Researcher: The target is a GNAT domain-containing protein, from the acetyltransferase family.

Its sequence is MGRVQWVSVLLGKQQAGIAMLELAPPEFCYVADMIIASRFRRRGIGSWFLAAIEQYALGHGSKRLLLQAVAGTEAFYAARQFVSDPYVPIFLKKDLPILQRKVFSAGPG

The starting design, an 87-residue minibinder, is MSRIAEALAEAGLDDLVSDDPERNATALIKDEEEGRIYVGFRTEDGVRVLPLEEFTPEVVDRLAPDWSEEEKRALLRLAEVVRRVLR

This is the structural model for those sequences.
Amino acid sequence: MGRVQWVSVLLGKQQAGIAMLELAPPEFCYVADMIIASRFRRRGIGSWFLAAIEQYALGHGSKRLLLQAVAGTEAFYAARQFVSDPYVPIFLKKDLPILQRKVFSAGPG
Amino acid sequence: MSRIAEALAEAGLDDLVSDDPERNATALIKDEEEGRIYVGFRTEDGVRVLPLEEFTPEVVDRLAPDWSEEEKRALLRLAEVVRRVLR
Repeated sequence: MGRVQWVSVLLGKQQAGIAMLELAPPEFCYVADMIIASRFRRRGIGSWFLAAIEQYALGHGSKRLLLQAVAGTEAFYAARQFVSDPYVPIFLKKDLPILQRKVFSAGPG
Repeated sequence: MSRIAEALAEAGLDDLVSDDPERNATALIKDEEEGRIYVGFRTEDGVRVLPLEEFTPEVVDRLAPDWSEEEKRALLRLAEVVRRVLR
């Protein structure tokens, strides 16, 4: 799997959540298995984590995020402008701002 | 990522404490294909994500001017620990 990325969100030195991403340039970034550990839930960490994923996807030129919501989380994504994908209704999608084309530098490092 | 968590614990990095829980949060994104890490953190304009190699004092001062010096120093130290783990 050539475009799989592992993402962690930390609170201090504690791992509060994890997700797996799959980039499919130039169109979308698929968000899989986003999980916030139960002791960190309802503290705004989920929305923060999603915002970080969005910025990562924007930096790689993605036009939209796609995901399947875990049962019971649909309202969380709806509040963050995700809508049903008209072609595959079990997916939710969010279009990303196309005017913010910002590609990460491939600098020498 | 467990090696990064272990390295952070070994380094004693629990001083990113703030009254704002979102300033305690850091996203680490490991891109296996590029062999690169990205760091996400809160700025006054929202959450920003940058390649690890772009984390310098100048960049942090420009992007997170509302953070205390202690908070900025902790973020830069976190980035240094992550660099060491991944070299």

Where does the binder sit?

Modeller: Along a target strand and the helix beside it. The binder's first strand and the loop before it form backbone hydrogen bonds with target Trp6, Ser8, Leu10 and Gly12, while its sheet covers target helix residues Trp48, Ala52 and Tyr56. A target loop around Phe104 lies alongside. All structures and outcomes here are computed predictions, not laboratory measurements.

Researcher: Does the first candidate, L50R with E54Q, hurt or help binding?

Modeller: It is predicted to hurt, so the starting design remains the running best. Binder Leu50, on the third strand, grazes target Phe104, and binder Glu54, in the following loop, grazes target Ser105. With a positive charge added and a negative one removed, the binder cannot be placed reliably. Such light contacts do not explain that, and neither substitution can be singled out.

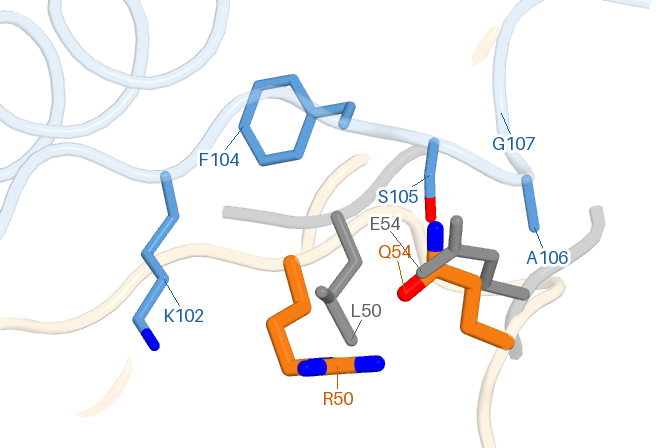
L50R and E54Q near target Phe104 and Ser105, with old side chains gray, new ones orange and target residues blue. Dashes in these pictures mark polar contacts in a single prediction; the text goes by what most predictions agree on, which may be fewer bonds.

Researcher: Does V47I strengthen or weaken the complex?

Modeller: It strengthens the modelled complex and becomes the running best. On the binder's third strand, Val47 and Ile47 both rest against target Trp48, Ala51 and Ala52. Isoleucine keeps the branching near the backbone and adds a carbon, which probably fills this nonpolar patch better. Elsewhere, contacts with target Ala106 appear, while a hydrogen bond to target Tyr56 and a salt bridge with target Arg3 go.

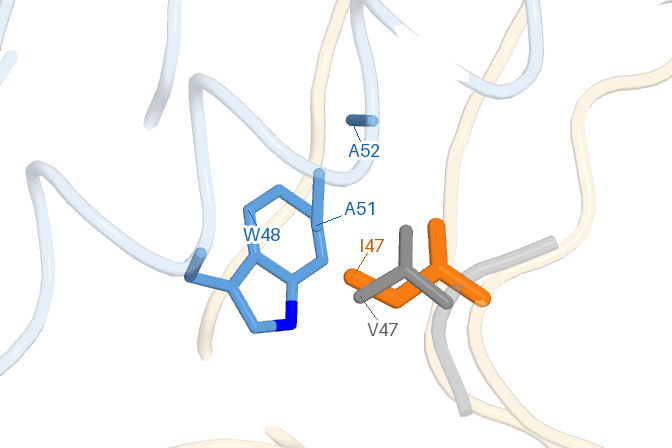
V47I beside target Trp48, Ala51 and Ala52.

Researcher: Is L28F with I29F expected to enhance or reduce affinity?

Modeller: It is expected to enhance it, and both substitutions are carried forward. On the binder's first strand, Phe28 keeps leucine's backbone bond to target Ser8 and its contact with target Leu10. Binder Ile29 meets target Gln5, Val7 and Tyr56, whereas Phe29 gives up Gln5 and also reaches target Leu21, Ala52 and Ile53. The ring seems to fill a hydrophobic pocket between strand and helix, though the gain belongs to the pair.

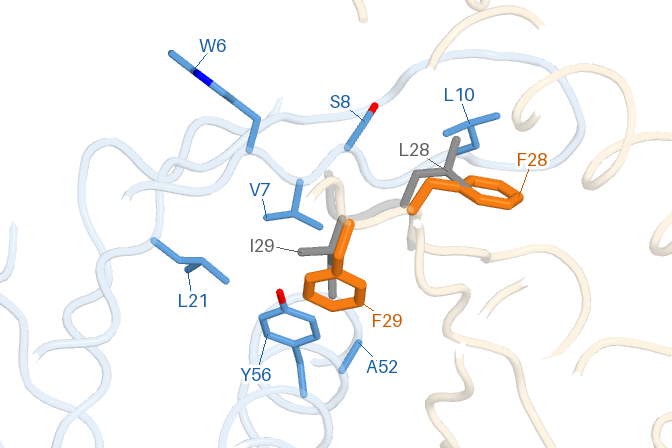
L28F and I29F among target Val7, Leu10, Leu21, Ala52 and Tyr56.

Researcher: Does F29S strengthen binding?

Modeller: No, predicted binding gets far weaker. Binder Phe29 touches target Val7, Leu21, Ala52, Ile53 and Tyr56, and with serine no dependable arrangement emerges. A small polar side chain presumably leaves that greasy pocket empty.

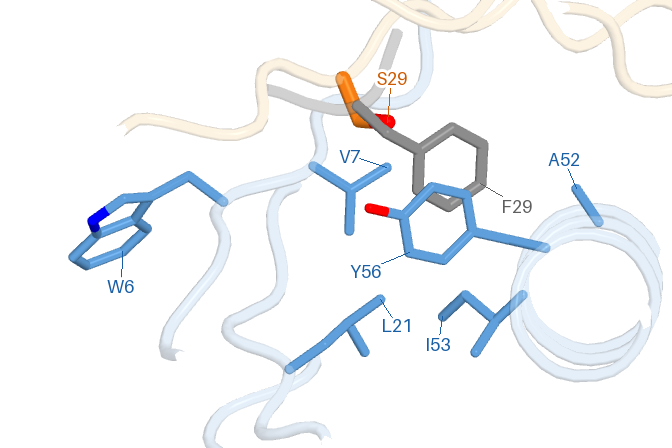
F29S laid onto the earlier design's pose, with target Val7, Leu21, Ile53 and Tyr56.

Researcher: After L13F, does the binder hold the target more or less avidly?

Modeller: Apparently neither; predicted binding is about the same, and the running best stands. Binder Leu13, in a loop, hydrogen-bonds through its backbone to target Lys13, which Phe13 only brushes. New contacts with target Trp6 appear elsewhere, without net benefit.

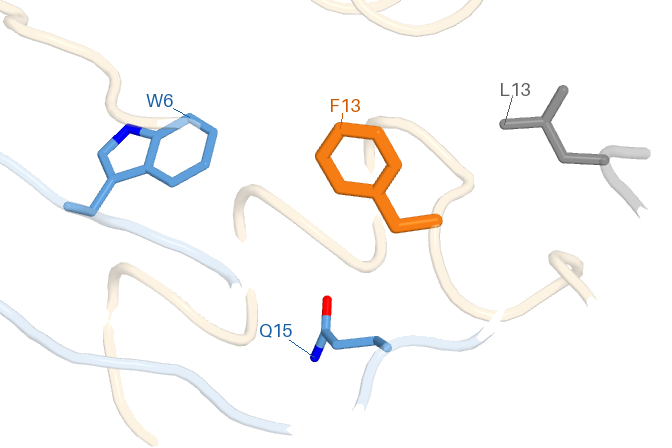
L13F with target Trp6 and Gln15, the old binder laid onto the new pose.

Researcher: Do Y38F and F41M together hurt or help?

Modeller: They are predicted to hurt. Both lie on the binder's second strand. Phe38 keeps tyrosine's contacts with target Tyr56, His60 and Phe104, and binder residue 41 only skims target Trp48 either way. Hydrogen bonds from binder Arg36 and Glu54 to target Ser105 disappear, which may contribute, but the cost cannot be assigned to either substitution.

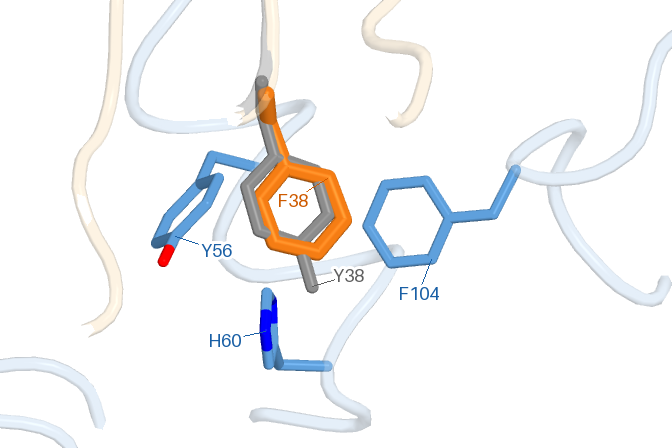
Y38F beside target Tyr56, His60 and Phe104.

Researcher: Should A27W enhance affinity or reduce it?

Modeller: It is expected to reduce it greatly. Binder Ala27, on the first strand, sits against target Trp48, and the tryptophan candidate finds no convincing placement. There is probably room for a methyl group here, but not for a double ring without prying the paired strands apart.

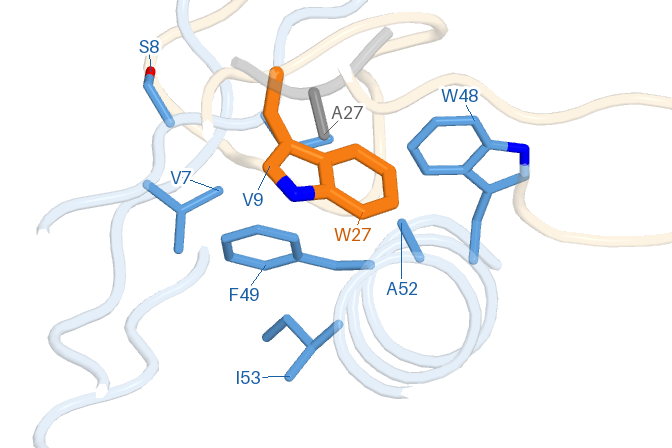
A27W laid onto the earlier design's pose, with target Val7, Val9, Trp48 and Phe49.

Researcher: Does N24I with I47L strengthen binding?

Modeller: No, computed binding is much weaker. Binder Asn24, in a loop, shares a backbone hydrogen bond with target Gly12, and binder Ile47 covers target Trp48, Ala51 and Ala52. Afterwards the binder's position is uncertain. Isoleucine may disfavor a loop shape that asparagine allows, or leucine may fit the helix poorly; this candidate cannot separate the two.

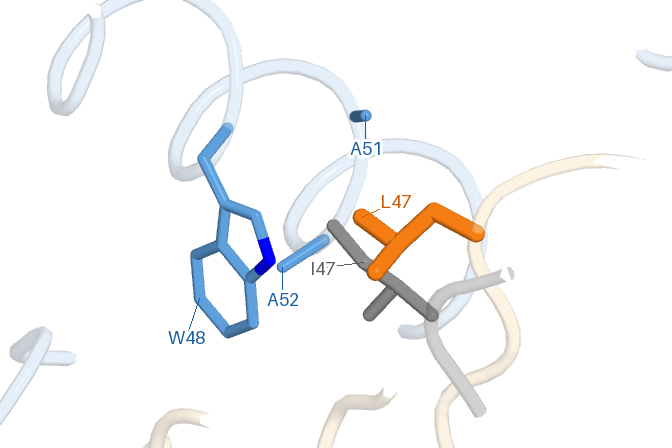
I47L beside target Trp48, Ala51 and Ala52.

Researcher: Is binding more or less avid after P21D?

Modeller: Neither, by the prediction, so proline stays. Binder Pro21, in a loop, leans on target Gly44 and Ile45, while Asp21 has only glancing contact with target Leu11 and Arg43. That suggests the proline's packing contributes little.

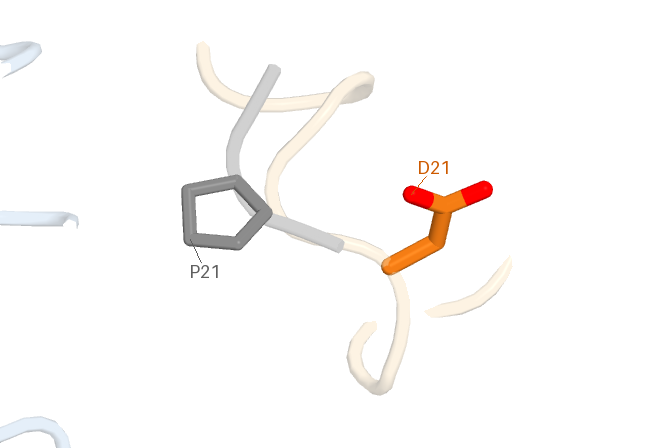
P21D, with the old binder laid onto the new pose and no target residue near enough to draw.

Researcher: Does F29W hurt or help binding?

Modeller: It hurts predicted binding badly. Binder Phe29 fits among target Val7, Leu21, Ala52, Ile53 and Tyr56, but tryptophan yields no trustworthy complex. Being aromatic is apparently not enough, and the larger ring probably exceeds the pocket.

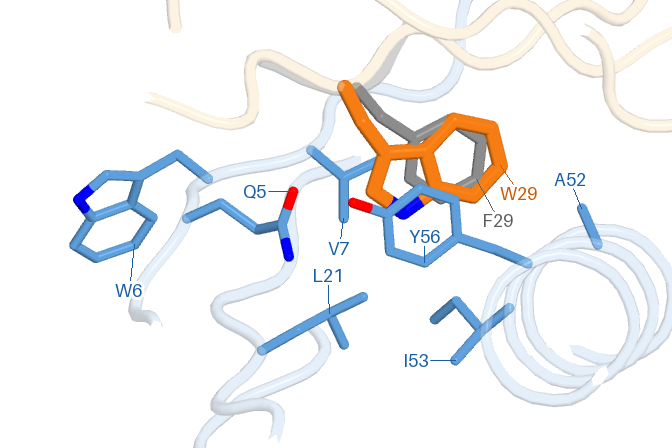
F29W among target Val7, Leu21, Ala52, Ile53 and Tyr56.

Researcher: Does T26D strengthen or weaken the complex?

Modeller: It weakens the modelled complex severely. Binder Thr26, on the first strand, pairs its backbone with target Leu10; with aspartate, the docking is unresolved. Side chains matter even where the contact is through the backbone: threonine favors strands, while aspartate suits them poorly and is costly to bury. Either effect could upset the pairing.

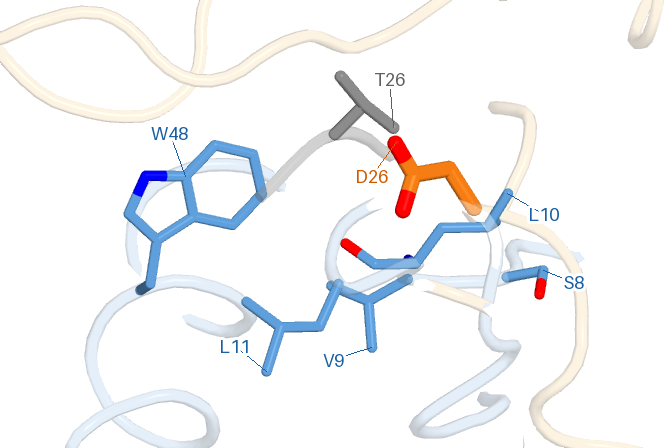
T26D laid onto the earlier design's pose, with target Val9, Leu10 and Leu11.

Researcher: Is F29E expected to be affinity-enhancing or affinity-reducing?

Modeller: It is expected to be strongly reducing. Binder Phe29 occupies the pocket around target Val7, Leu21 and Ile53, and glutamate gives no reliable fit. It would likely bury a charge among side chains unable to compensate for the water it loses.

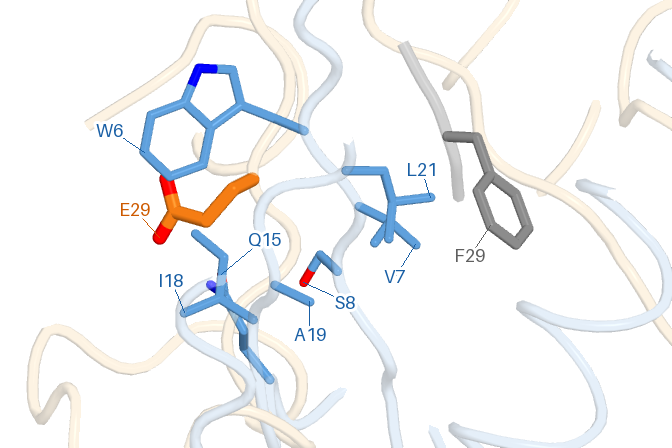
F29E laid onto the earlier design's pose, with target Val7, Ile18 and Leu21.

Researcher: Does G40V make binding stronger?

Modeller: No, it is predicted to get far weaker. Binder Gly40, on the second strand, hardly reaches target Trp48, while Val40 presses on target Ala52. The binder gains hydrogen bonds to target Val4 and Trp6, but loses those to target Ser105, and binder Pro51 leaves target Phe104. The added bulk may wedge the sheet out of position, so a new contact need not be a gain.

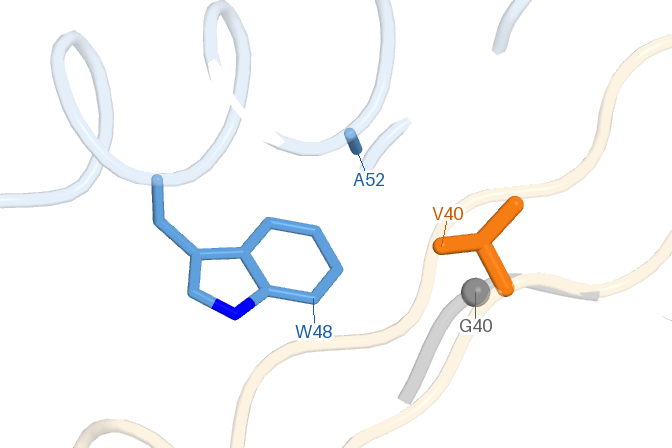
G40V beside target Trp48 and Ala52.

Researcher: After I47G, does the binder bind more or less avidly?

Modeller: Far less avidly, the prediction suggests. Binder Ile47 lies against target Trp48, Ala51 and Ala52, whereas glycine keeps no consistent contact, and the hydrogen bonds to target Ser105 also go. Removing the side chain probably uncovers the nonpolar patch and may loosen the binder's strand.

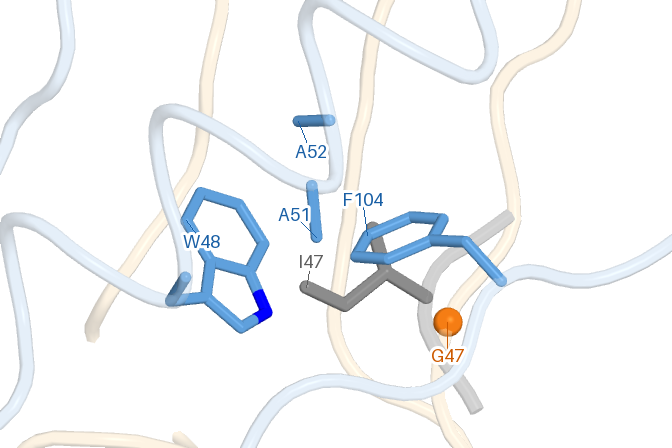
I47G with target Trp48, Ala51, Ala52 and Phe104.

Researcher: Does F28M help or hurt?

Modeller: It hurts computed binding. Like Phe28, binder Met28 bonds to the backbone of target Ser8 and touches target Leu10. Farther along, however, binder Lys30 loses its backbone bond to target Trp6, and binder Asp31 leaves target Gln5. The rigid ring may support the strand pairing better than a flexible chain does.

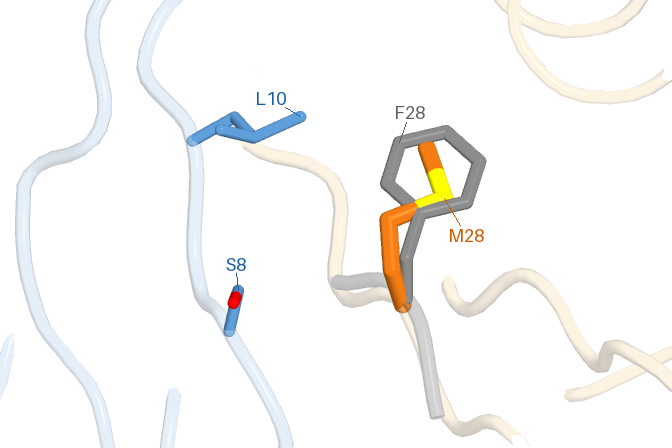
F28M beside target Ser8 and Leu10.

Researcher: Does E53Q strengthen the complex or weaken it?

Modeller: It is predicted to weaken it. Binder Glu53, in a loop, only brushes target Gly107 and Pro108, and the neutral Gln53 holds no lasting contact. Binder Tyr38 also leaves target His60, and the bonds around target Ser105 rearrange. The effect may be indirect, since the residue's own contacts explain little.

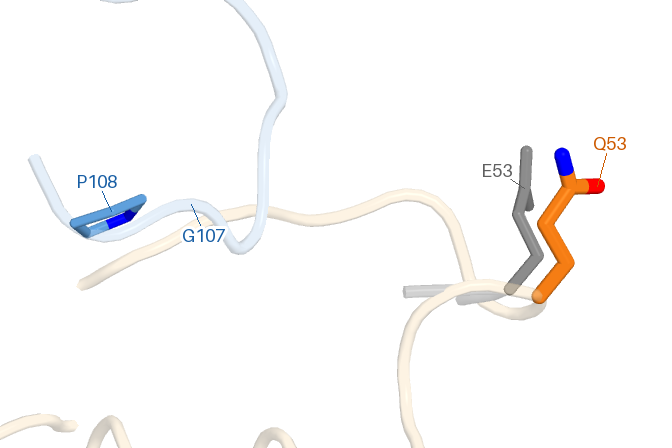
E53Q near target Gly107 and Pro108.

Researcher: Would V49Y enhance or reduce affinity?

Modeller: It is expected to reduce it. Binder Val49, on the third strand, contacts target Gln55, Tyr56 and Phe104. Tyrosine keeps Gln55 and Tyr56, reaches target Gly59 and hydrogen-bonds to target His60. But it loses target Phe104, as do binder Tyr38 and Pro51. The larger ring plausibly displaces that target loop, costing more than the new bond returns.

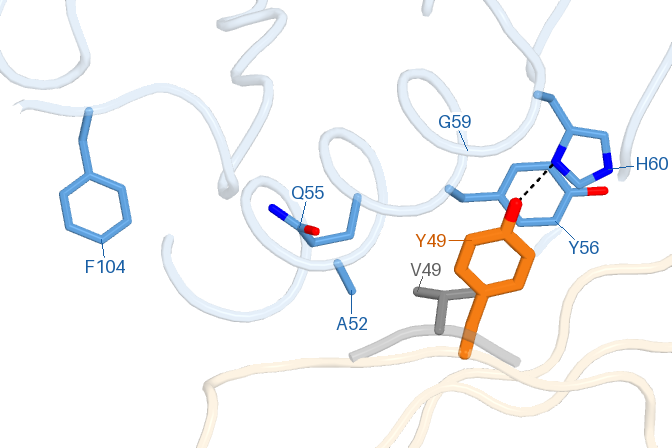
V49Y among target Gln55, Tyr56, Gly59, His60 and Phe104.

Researcher: Does A25M strengthen binding?

Modeller: Yes, it strengthens predicted binding and joins the running best. Binder Ala25, on the first strand, touches target Trp48; methionine keeps that contact and extends to target Ile45. Its flexible nonpolar chain seems to cover surface that alanine cannot reach. Binder loop residues Asp15, Leu16 and Glu22 also settle against target Lys13, Leu11 and Trp48, respectively.

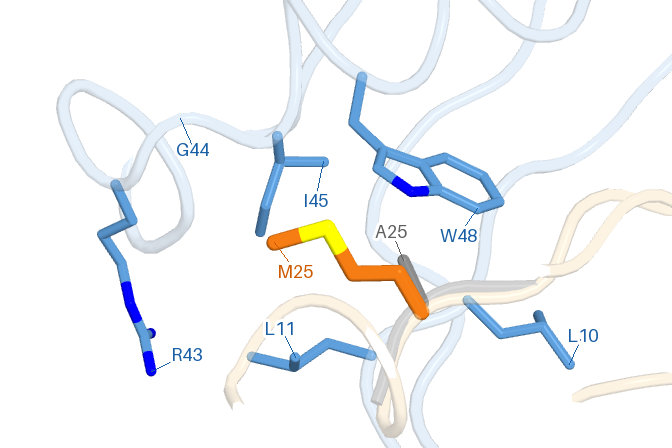
A25M with target Leu11, Ile45 and Trp48.

Researcher: With L13Y, is binding more or less avid?

Modeller: Apparently neither; modelled binding looks unchanged, so leucine stays. Binder Tyr13 rests against target Lys13 in place of leucine's backbone hydrogen bond. Elsewhere, binder Asp31 gains a hydrogen bond to target Gln5, and binder Leu78 leaves target Leu10. As with phenylalanine, this loop position seems to accept a ring without profiting from it.

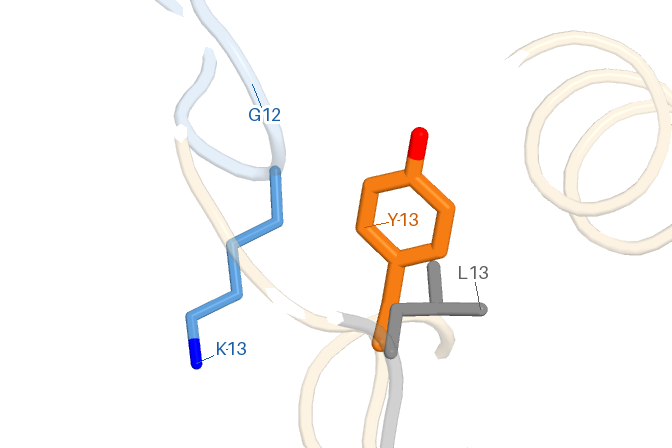
L13Y beside target Gly12 and Lys13.

Researcher: Which design is best overall?

Modeller: The one carrying A25M, L28F, I29F and V47I. It is predicted to bind far better than the start, and its interface is modelled with confidence.

Its sequence is MSRIAEALAEAGLDDLVSDDPERNMTAFFKDEEEGRIYVGFRTEDGIRVLPLEEFTPEVVDRLAPDWSEEEKRALLRLAEVVRRVLR

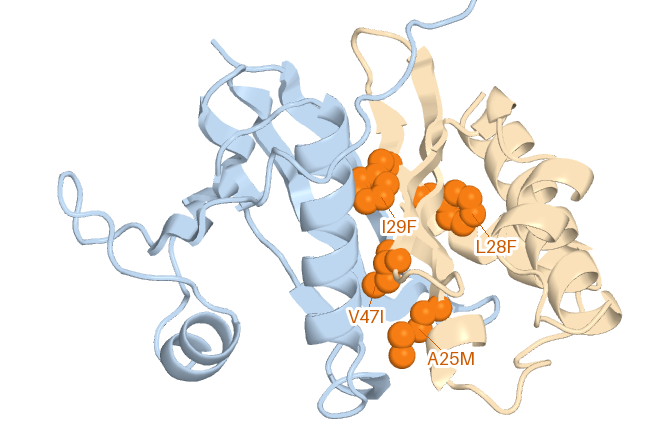
The whole final complex, with the target pale blue, the binder pale orange and side chains that differ from the start as orange spheres.

Researcher: What does this target want from a binder?

Modeller: The predictions favor backbone pairing from binder residues 24, 26, 28 and 30 to the target strand, backed by nonpolar side chains of well-matched size. On the binder, that means phenylalanine at 29 for the pocket between strand and helix, methionine at 25 and isoleucine at 47 around target Trp48, threonine over aspartate at 26, and phenylalanine over methionine at 28.

They also favor keeping binder Ala27 and Gly40 small, Val49 compact beside target Phe104, and Glu53 in place, while binder positions 13 and 21 tolerate the substitutions tried. They argue against a small polar, charged or oversized residue at 29, against stripping the side chain from 47, and against adding bulk where the binder's sheet already lies close to the target helix.